The target is a DUF2188 domain-containing protein from Verrucomicrobiota.

Target sequence: MTTLIEIRPHRGGWQCYEGKGVAPYFIEADAKGSAIDYATNRMKGRTGEIRVYDAAGAIERTIAFDGCR

Starting antibody Fv, numbered sequentially along each chain: VH: EVQLVESGAEVKKPGASVKVSCKASGYTFTDHLMHWVRQAPGQRLEWMGWIFADDGETKYSQKFQDRVTITRDTSASTAYMELSSLRSEDTAIYYCARLMNGDSDPDDDDDSYALDYWGQGTLVTVSS VL: QSALTQPASVSGSPGQSITISCTGTSSNPLLLLYASWFQQHPGKAPKLMLYDVSKRPSGVSSRFSGSKSGNTASLTISGLQAEDEADYYCSSYESNFRFVFGGGTKLTVL

Modelled complex:
Amino acid sequence: MTTLIEIRPHRGGWQCYEGKGVAPYFIEADAKGSAIDYATNRMKGRTGEIRVYDAAGAIERTIAFDGCR
Amino acid sequence: EVQLVESGAEVKKPGASVKVSCKASGYTFTDHLMHWVRQAPGQRLEWMGWIFADDGETKYSQKFQDRVTITRDTSASTAYMELSSLRSEDTAIYYCARLMNGDSDPDDDDDSYALDYWGQGTLVTVSS
Amino acid sequence: QSALTQPASVSGSPGQSITISCTGTSSNPLLLLYASWFQQHPGKAPKLMLYDVSKRPSGVSSRFSGSKSGNTASLTISGLQAEDEADYYCSSYESNFRFVFGGGTKLTVL
């Protein structure tokens, strides 16, 4: 199975969503970077991708993972 | 119906370790984070860390990260907090508390980042 | 910096309204976005009274209400009753499910 983690701006911070009802939210000065770091660590050993969205709801960046790391 | 039942009071000597248990019932244990929060006598509540019961992922307070270990047993619906190298200032009531489920829809204001159910507390006394 | 400041005590008479403040020392406007309030009677675990600034869990009286303005969250209790006498703690959410608690406010009902 593949894992999708979506990272979105949310109420001025940044939220990671994985579809498990647990959605970590980040508020520090580099909240976007912190959210990406969290999701990257969570993707270790998994196959799938991280999608980072802009404020308009479009994909700004996709980071692919092949399960080897 | 949600209940968190903690293990009984403990008396420890400085330098020892303590392991407090928190048995959950009335909900799907693996759907929630479990937090540990302590309260020294007459003091404020102090967050120690959390575990996600599903995969065992943890996050610890910087103050406690060198001495705390949070684990769980999904077959027993039980979370554990172990604090090592105990000092007299670790005398406190230790609570487990469940994170309310967050809303999975990121575009509404129904998010929930709150501790909705608490264990009864476990008094840990550290003295010689 | 993630400190939350509350008055040490407040008091009121039965039937009055009182407000307890919770002020963040950080300039981060998101610090109190998900503020919570807890009631704690002596010898008891904290009870969640409000979350997400102003939402009441099931079973919490509508006499308890919350608001936020700038870097200050407020808990208001209307129609004070003797059973409201307790310690009240605010909390803030910080990144990745970390929580910070205020120092607490002792409410006395006179």
């Amino acid at each position: 199975m593949t894992t999708l983690i979506e990272i979105r701006p949310h109420r001025g911070g940044w939220q990671c969503y994985e579809g498990k009802g647990v959605a970590p939210y980040f508020i520090e000065a580099d909240a976007k970077g912190s959210a990406i770091d969290y999701a990257t660590n969570r993707m270790k050993g998994r196959t799938g991708e991280i999608r980072v969205y802009d404020a308009a709801g479009a994909i700004e960046r996709t980071i692919a993972f092949d399960g080897c790391r | 119906e949600v209940q968190l039942v903690e293990s009984g009071a403990e008396v420890k000597k400085p330098g020892a370790s303590v392991k407090v248990s928190c048995k959950a019932s009335g909900y799907t244990f693996t759907d929630h984070l479990m937090h540990w929060v302590r309260q020294a006598p007459g003091q404020r509540l102090e967050w120690m860390g959390w575990i996600f019961a599903d995969d065992g992922e943890t996050k610890y307070s910087q103050k406690f990260q060198d001495r705390v270990t949070i684990t769980r047993d999904t077959s027993a619906s039980t979370a554990y907090m172990e604090l090592s190298s105990l000092r007299s200032e670790d005398t406190a009531i230790y609570y487990c508390a469940r994170l309310m489920n967050g809303d999975s829809d990121p575009d509404d204001d129904d998010d929930s980042y709150a501790l909705d159910y608490w264990g009864q507390g476990t008094l840990v006394t550290v003295s010689s | 910096q993630s400190a939350l400041t509350q008055p040490a005590s407040v008091s009121g008479s039965p039937g009055q309204s009182i407000t307890i403040s919770c002020t963040g020392t950080s300039s981060n406007p998101l610090l109190l976005l998900y503020a919570s309030w807890f009631q704690q009677h002596p010898g008891k675990a904290p009870k969640l009274m409000l979350y997400d600034v102003s939402k009441r869990p099931s079973g919490v009286s509508s006499r308890f209400s919350g608001s936020k303005s700038g870097n200050t969250a407020s808990l208001t209790i209307s129609g004070l009753q003797a059973e409201d006498e307790a310690d009240y703690y605010c909390s803030s959410y910080e990144s990745n499910f970390r929580f910070v608690f205020g120092g607490g406010t002792k409410l006395t009902v006179l």

All structures and binding effects here are computed, and none has been measured.

## Step 1: VL Phe97

We begin with leucine in place of VL Phe97, which rests on the target's Val22, Ala23 and Pro24. I'd call it neutral for predicted binding, so the starting design remains the reference. Leucine reaches only Pro24, suggesting the ring's wider coverage adds little.

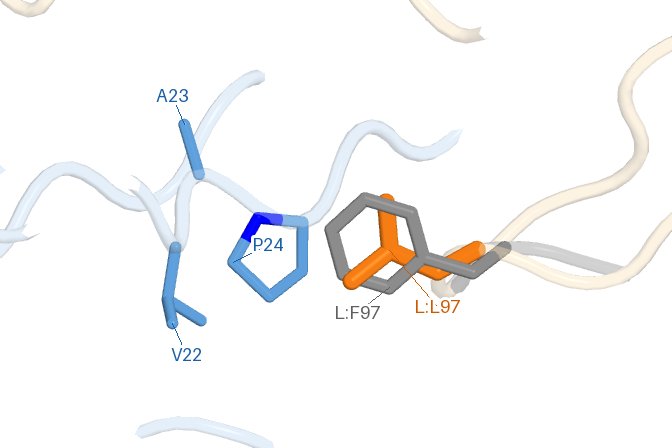
Leucine (orange) in place of VL Phe97 (gray), beside target Val22, Ala23 and Pro24 (blue). Each close-up shows one of several predicted models, with close polar atoms joined by dashes; a bond that most other predictions lack is treated as absent in the text.

## Step 2: VL Asn28

Histidine goes in place of VL Asn28, which hydrogen-bonds to the backbone of target Ile27. Predicted engagement of the target wanes. Histidine merely leans on Ile27; the lost bond, along with others lost elsewhere, probably outweighs some new packing.

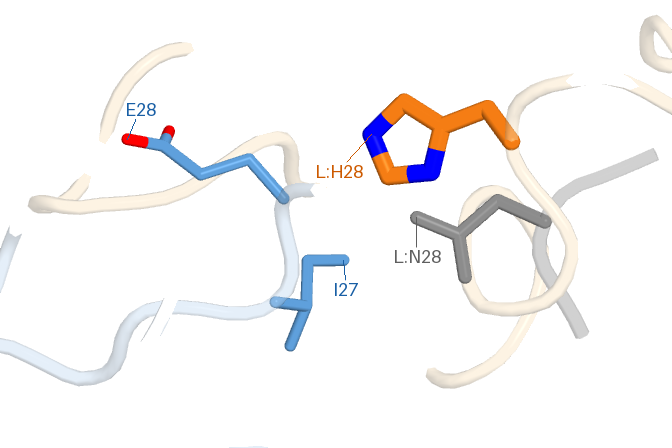
Histidine in place of VL Asn28, near target Ile27 and Glu28.

## Step 3: VH Gly102 and VL Tyr34

Aspartate goes in place of VH Gly102, which has no steady contact, and glutamate in place of VL Tyr34, which hydrogen-bonds to target His10 and Arg11 and packs against Arg11 and Tyr25. Judged against the reference, the pair diminishes predicted binding. The aspartate finds no partner. Glutamate forms a salt bridge with Arg11 and holds Tyr25, but both it and VH Asp111 lose their hydrogen bonds to His10. Either edit could be responsible.

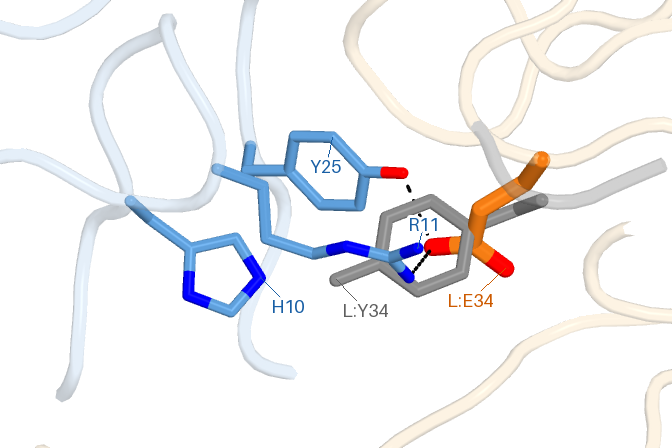
Glutamate in place of VL Tyr34, with target His10, Arg11 and Tyr25.

## Step 4: VH Ser104

Next is methionine in place of VH Ser104, which sits against target Tyr17. The call on predicted binding is neutral. Methionine settles on Gly21 instead, apparently an even trade.

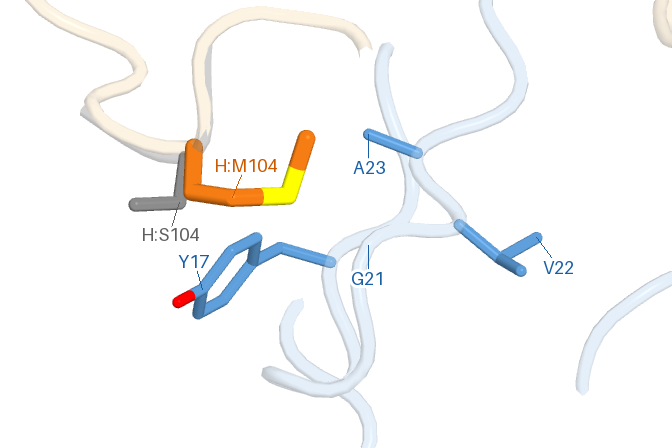
Methionine in place of VH Ser104, near target Tyr17 and Gly21.

## Step 5: VH Asp109

Glutamine goes in place of VH Asp109, which has no lasting target contact. I'd call this neutral for modelled binding. Glutamine makes none either, so this charge seems dispensable.

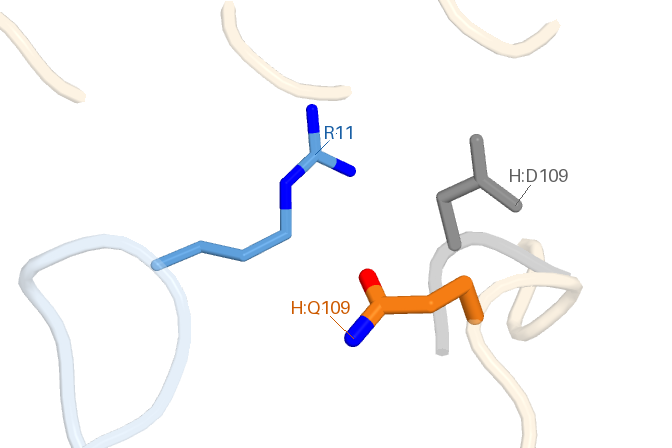
Glutamine in place of VH Asp109, shown with target Arg11.

## Step 6: VH Tyr113

Isoleucine goes in place of VH Tyr113, which packs on target Tyr25 and hydrogen-bonds to Gln15 and the Ala23 backbone. Computed engagement weakens. Shorter and lacking a hydroxyl, isoleucine keeps none of these contacts. VL Tyr34 and VL Asp52 also loosen their hold around target Arg11, so the tyrosine may brace that patch.

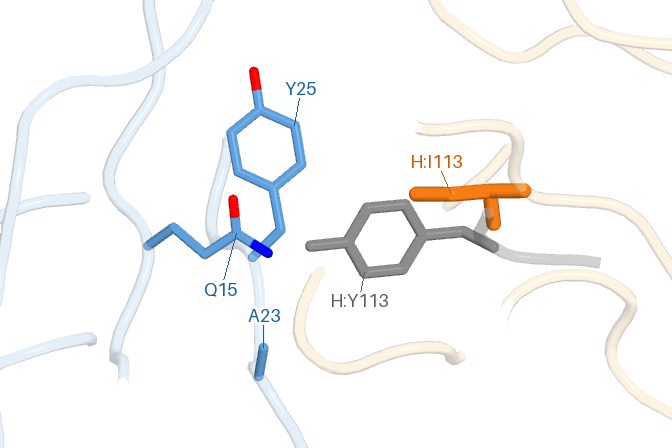
Isoleucine in place of VH Tyr113, with target Gln15, Ala23 and Tyr25.

## Step 7: VL Leu30 and Tyr34

Histidine goes in place of VL Leu30, which covers target Gly12 and Ile27, and glutamine in place of VL Tyr34, the partner of target His10, Arg11 and Tyr25. Against the reference, predicted binding is greatly diminished. Histidine retains only Ile27, glutamine only packing on Arg11, and VL Leu33 comes away too. This CDR-L1 surface seems to fit as a unit, though I can't apportion the loss.

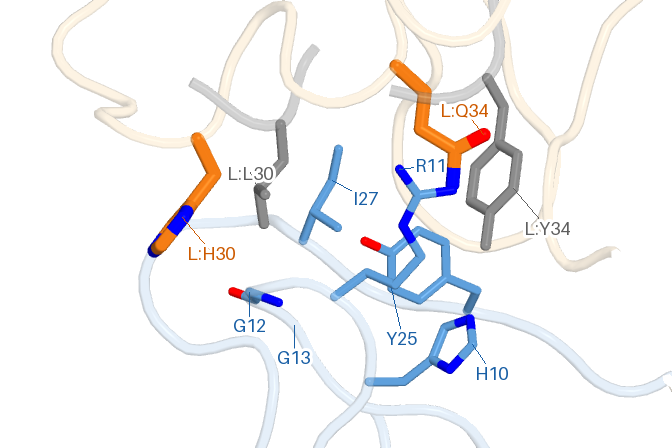
Histidine in place of VL Leu30 and glutamine in place of VL Tyr34, facing target His10, Arg11, Gly12, Tyr25 and Ile27.

## Step 8: VH Asp103

Proline goes in place of VH Asp103, a CDR-H3 residue without steady contacts. The verdict on predicted binding is favorable, and this becomes the reference. Proline packs against target Tyr17 and Ala23. Its nonpolar ring probably suits that surface better than a carboxylate, and may also stiffen the loop.

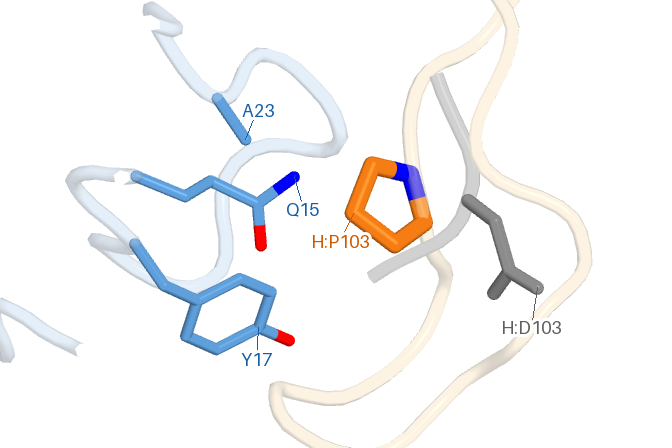
Proline in place of VH Asp103, beside target Gln15, Tyr17 and Ala23.

## Step 9: VH Asp55

Serine goes in place of VH Asp55, which forms a salt bridge with Arg42 on a target helix. I'd call it a loser for predicted binding. Serine only grazes Arg42, so the charge pairing likely matters.

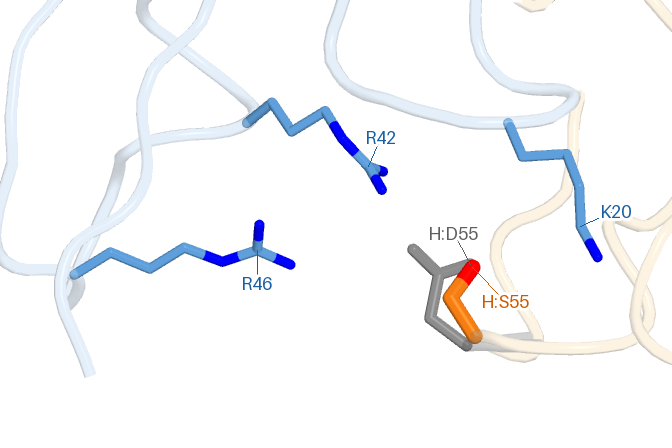
Serine in place of VH Asp55, near target Lys20, Arg42 and Arg46.

## Step 10: VH Pro106 and VL Tyr93

Tryptophan goes in place of VH Pro106, which lies on target Arg8 and Tyr17, and valine in place of VL Tyr93, which packs on target Tyr25 and hydrogen-bonds to its backbone. Modelled engagement declines. Tryptophan keeps proline's partners, but VH Pro103 leaves Tyr17, while valine loses Tyr25 and just brushes Ile27. Either disruption could explain it.

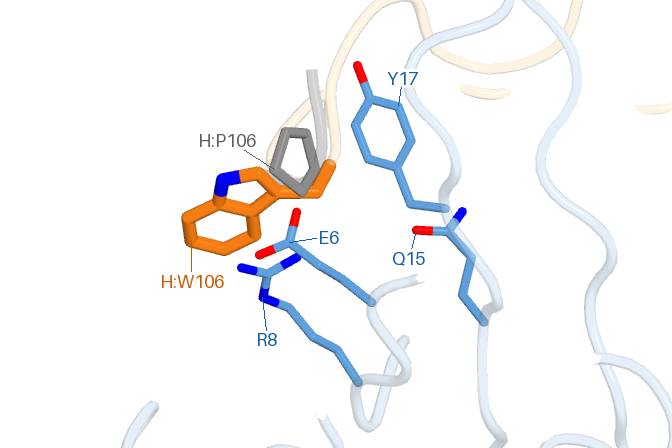
Tryptophan in place of VH Pro106, with target Arg8 and Tyr17.

## Step 11: VL Leu30 and Leu31

Phenylalanine goes in place of VL Leu30, over target Gly12 and Ile27, and proline in place of VL Leu31, which skims Ile27. Relative to the reference, computed binding falls sharply. Phenylalanine shifts to Arg11 and Gly12, proline has no steady contact, and VL Asn28 loses its bond to Ile27. Either the bulky ring or proline's backbone constraint may distort CDR-L1.

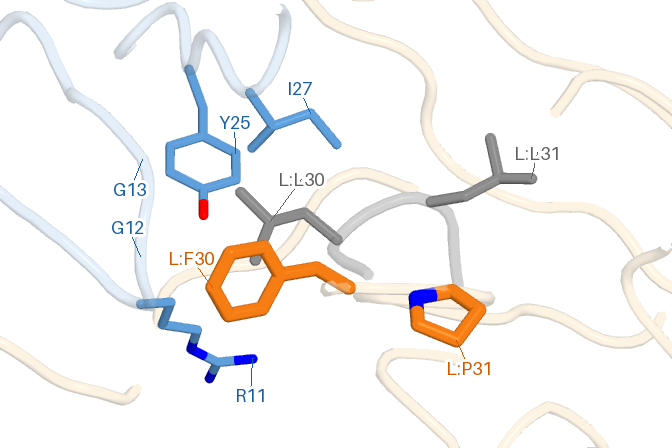
Phenylalanine in place of VL Leu30 and proline in place of VL Leu31, near target Arg11, Gly12 and Ile27.

## Step 12: VL Leu33

Tryptophan goes in place of VL Leu33, which nestles against target Arg11 and Tyr25. The call on predicted binding is strongly unfavorable. Tryptophan keeps Arg11 but loses Tyr25, and I suspect the indole is too large for the space.

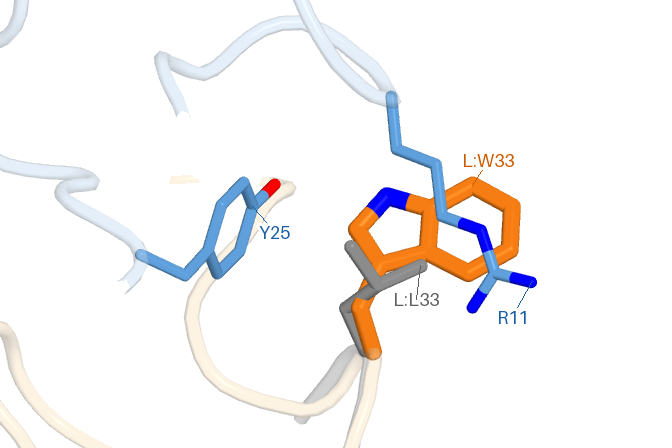
Tryptophan in place of VL Leu33, beside target Arg11 and Tyr25.

## Step 13: VH Asp111 and VL Leu30

Leucine goes in place of VH Asp111, which hydrogen-bonds to target His10, and lysine in place of VL Leu30, on target Gly12 and Ile27. I'd call the pair a heavy loser for predicted binding. Lysine preserves the packing and adds a bond to the Gly12 backbone. The new leucine touches His10 and Gln15 without hydrogen bonding, and VL Tyr34 loses its bonds to His10 and Arg11. That broken polar network is a plausible cause, though neither edit is tested alone.

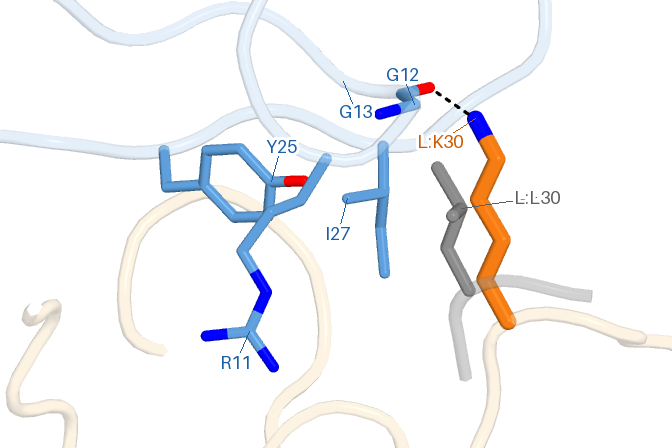
Lysine in place of VL Leu30, with target Arg11, Gly12 and Ile27.

## Step 14: VH Phe52 and Asp105

Arginine goes in place of VH Phe52, which packs on target Lys20 and Val22, and serine in place of VH Asp105, at the fringe of target Tyr17. Predicted engagement intensifies, and both edits enter the reference. Arginine keeps Val22 and forms a salt bridge with Glu18, despite lying against the like-charged Arg42. Serine stays peripheral. The bridge is an attractive explanation, but shedding the aspartate could also contribute.

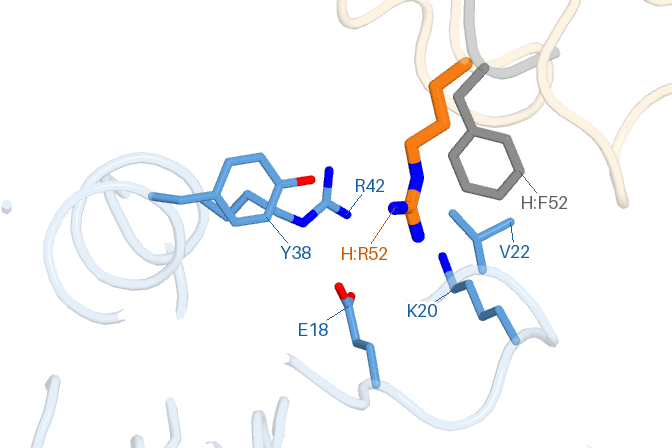
Arginine in place of VH Phe52, among target Glu18, Lys20, Val22 and Arg42.

## Step 15: VL Ser95

Threonine goes in place of VL Ser95, which touches target Phe26 and hydrogen-bonds to Glu28 and the Ile27 backbone. Judged against the reference, it leaves predicted binding about the same and is not kept. Packing shifts from Phe26 to Glu28, but the hydrogen bonds survive, presumably because the hydroxyl does.

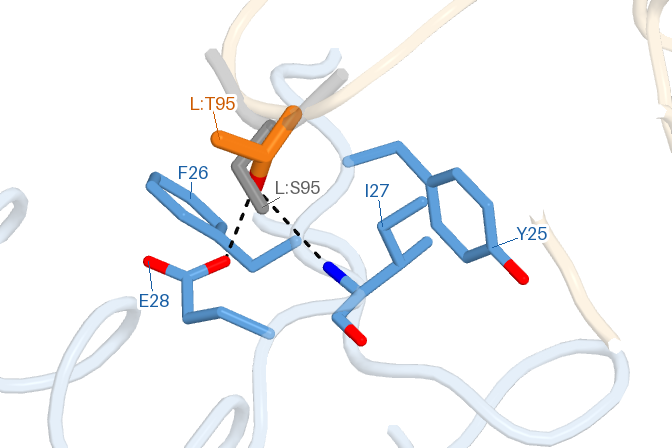
Threonine in place of VL Ser95, along target Phe26, Ile27 and Glu28.

## Step 16: VL Leu30 and Ser95

Arginine in place of VL Leu30, on target Gly12 and Ile27, accompanies threonine in place of VL Ser95, beside target Phe26 to Glu28. The verdict on modelled binding is neutral. Threonine behaves as before. Arginine keeps leucine's packing, probably through its aliphatic stem, and bonds to the Gly12 and Ile27 backbones without evident benefit.

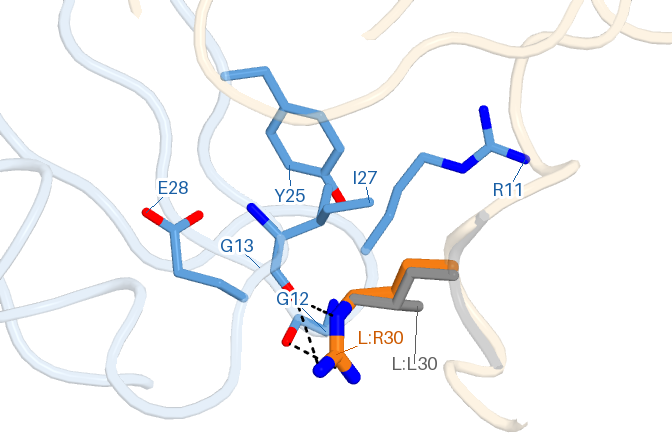
Arginine in place of VL Leu30, near target Gly12 and Ile27.

## Step 17: VL Ser95 and Asn96

Threonine in place of VL Ser95, along target Phe26 to Glu28, now comes with tyrosine in place of VL Asn96, which packs on target Phe26 and Tyr38 and pairs backbone to backbone with Tyr25. I'd call this a winner for predicted binding, and both edits join the reference. Threonine keeps its hydrogen bonds; tyrosine keeps asparagine's contacts and adds Pro24. Elsewhere, VH Asp54 takes over from VH Glu57 at target Arg42, and contacts with Arg11 increase. Since threonine alone is neutral, the gain probably comes from tyrosine fitting among the target's rings.

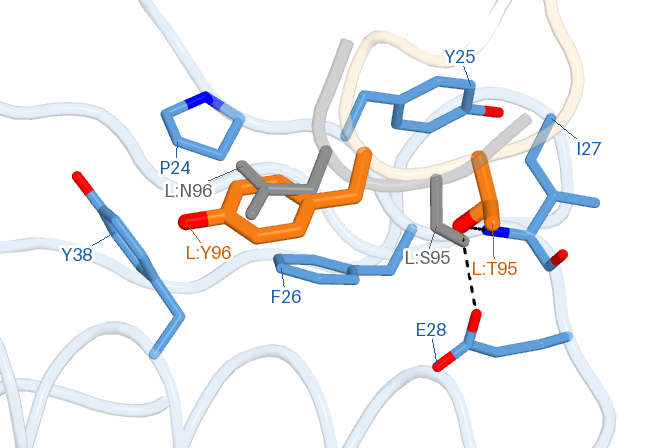
Tyrosine in place of VL Asn96 and threonine in place of VL Ser95, against target Pro24 to Glu28 and Tyr38.

## Step 18: VH Asp31 and VL Leu30

Alanine goes in place of VH Asp31, which grazes target Gly21 and Val22, and arginine in place of VL Leu30, on target Gly12 and Ile27. Predicted engagement persists essentially unchanged, and the reference stands. Alanine remains marginal and arginine reproduces leucine's packing, which likely explains the tie.

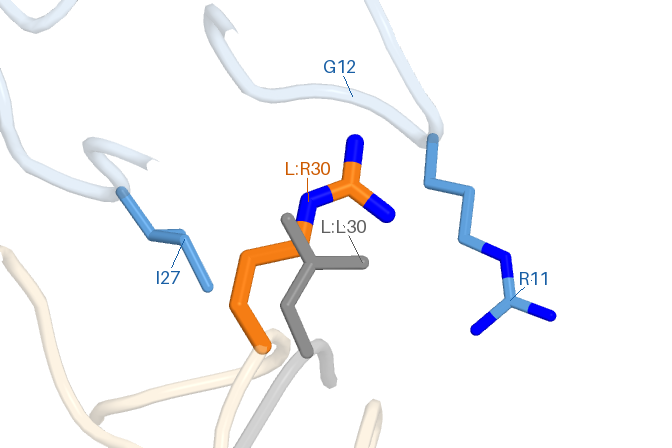
Arginine in place of VL Leu30, with target Arg11, Gly12 and Ile27.

## The final design

The best design comes from step 17, with predicted binding far better than the start's and a confidently modelled interface. It carries VH Arg52, Pro103 and Ser105, and VL Thr95 and Tyr96.

Final sequence: VH: EVQLVESGAEVKKPGASVKVSCKASGYTFTDHLMHWVRQAPGQRLEWMGWIRADDGETKYSQKFQDRVTITRDTSASTAYMELSSLRSEDTAIYYCARLMNGPSSPDDDDDSYALDYWGQGTLVTVSS VL: QSALTQPASVSGSPGQSITISCTGTSSNPLLLLYASWFQQHPGKAPKLMLYDVSKRPSGVSSRFSGSKSGNTASLTISGLQAEDEADYYCSSYETYFRFVFGGGTKLTVL

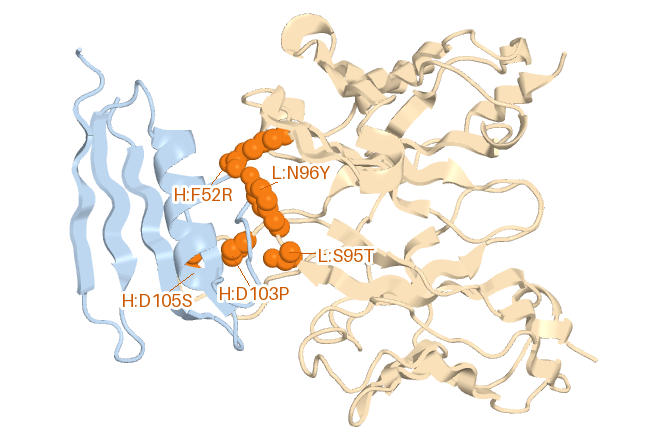
The final complex, with the target pale blue, the binder pale orange and the changed side chains as orange spheres.

## What this target wants

The predictions favor aromatic and backbone contacts along the target's Ala23 to Glu28 loop: tyrosines at VH 113 and VL 96, asparagine over histidine at VL 28, and a small hydroxyl side chain at VL 95. Around target His10, Arg11 and Tyr25, they favor leucine at VL 33. They also support keeping VL Tyr34, VL Tyr93 and VH Asp111, though these are only changed alongside other edits.

Target Tyr17 and Ala23 suit a compact, nonpolar proline at VH 103. Target Arg42 calls for an acid at VH 55, and Glu18 appears to welcome arginine at VH 52. VL 30 accepts leucine or arginine, both covering target Gly12 and Ile27.

The models argue against new bulky rings in CDR-L1, and against replacing hydrogen-bonding side chains with purely aliphatic ones. Even a new salt bridge need not improve predicted binding when the surrounding contacts come apart.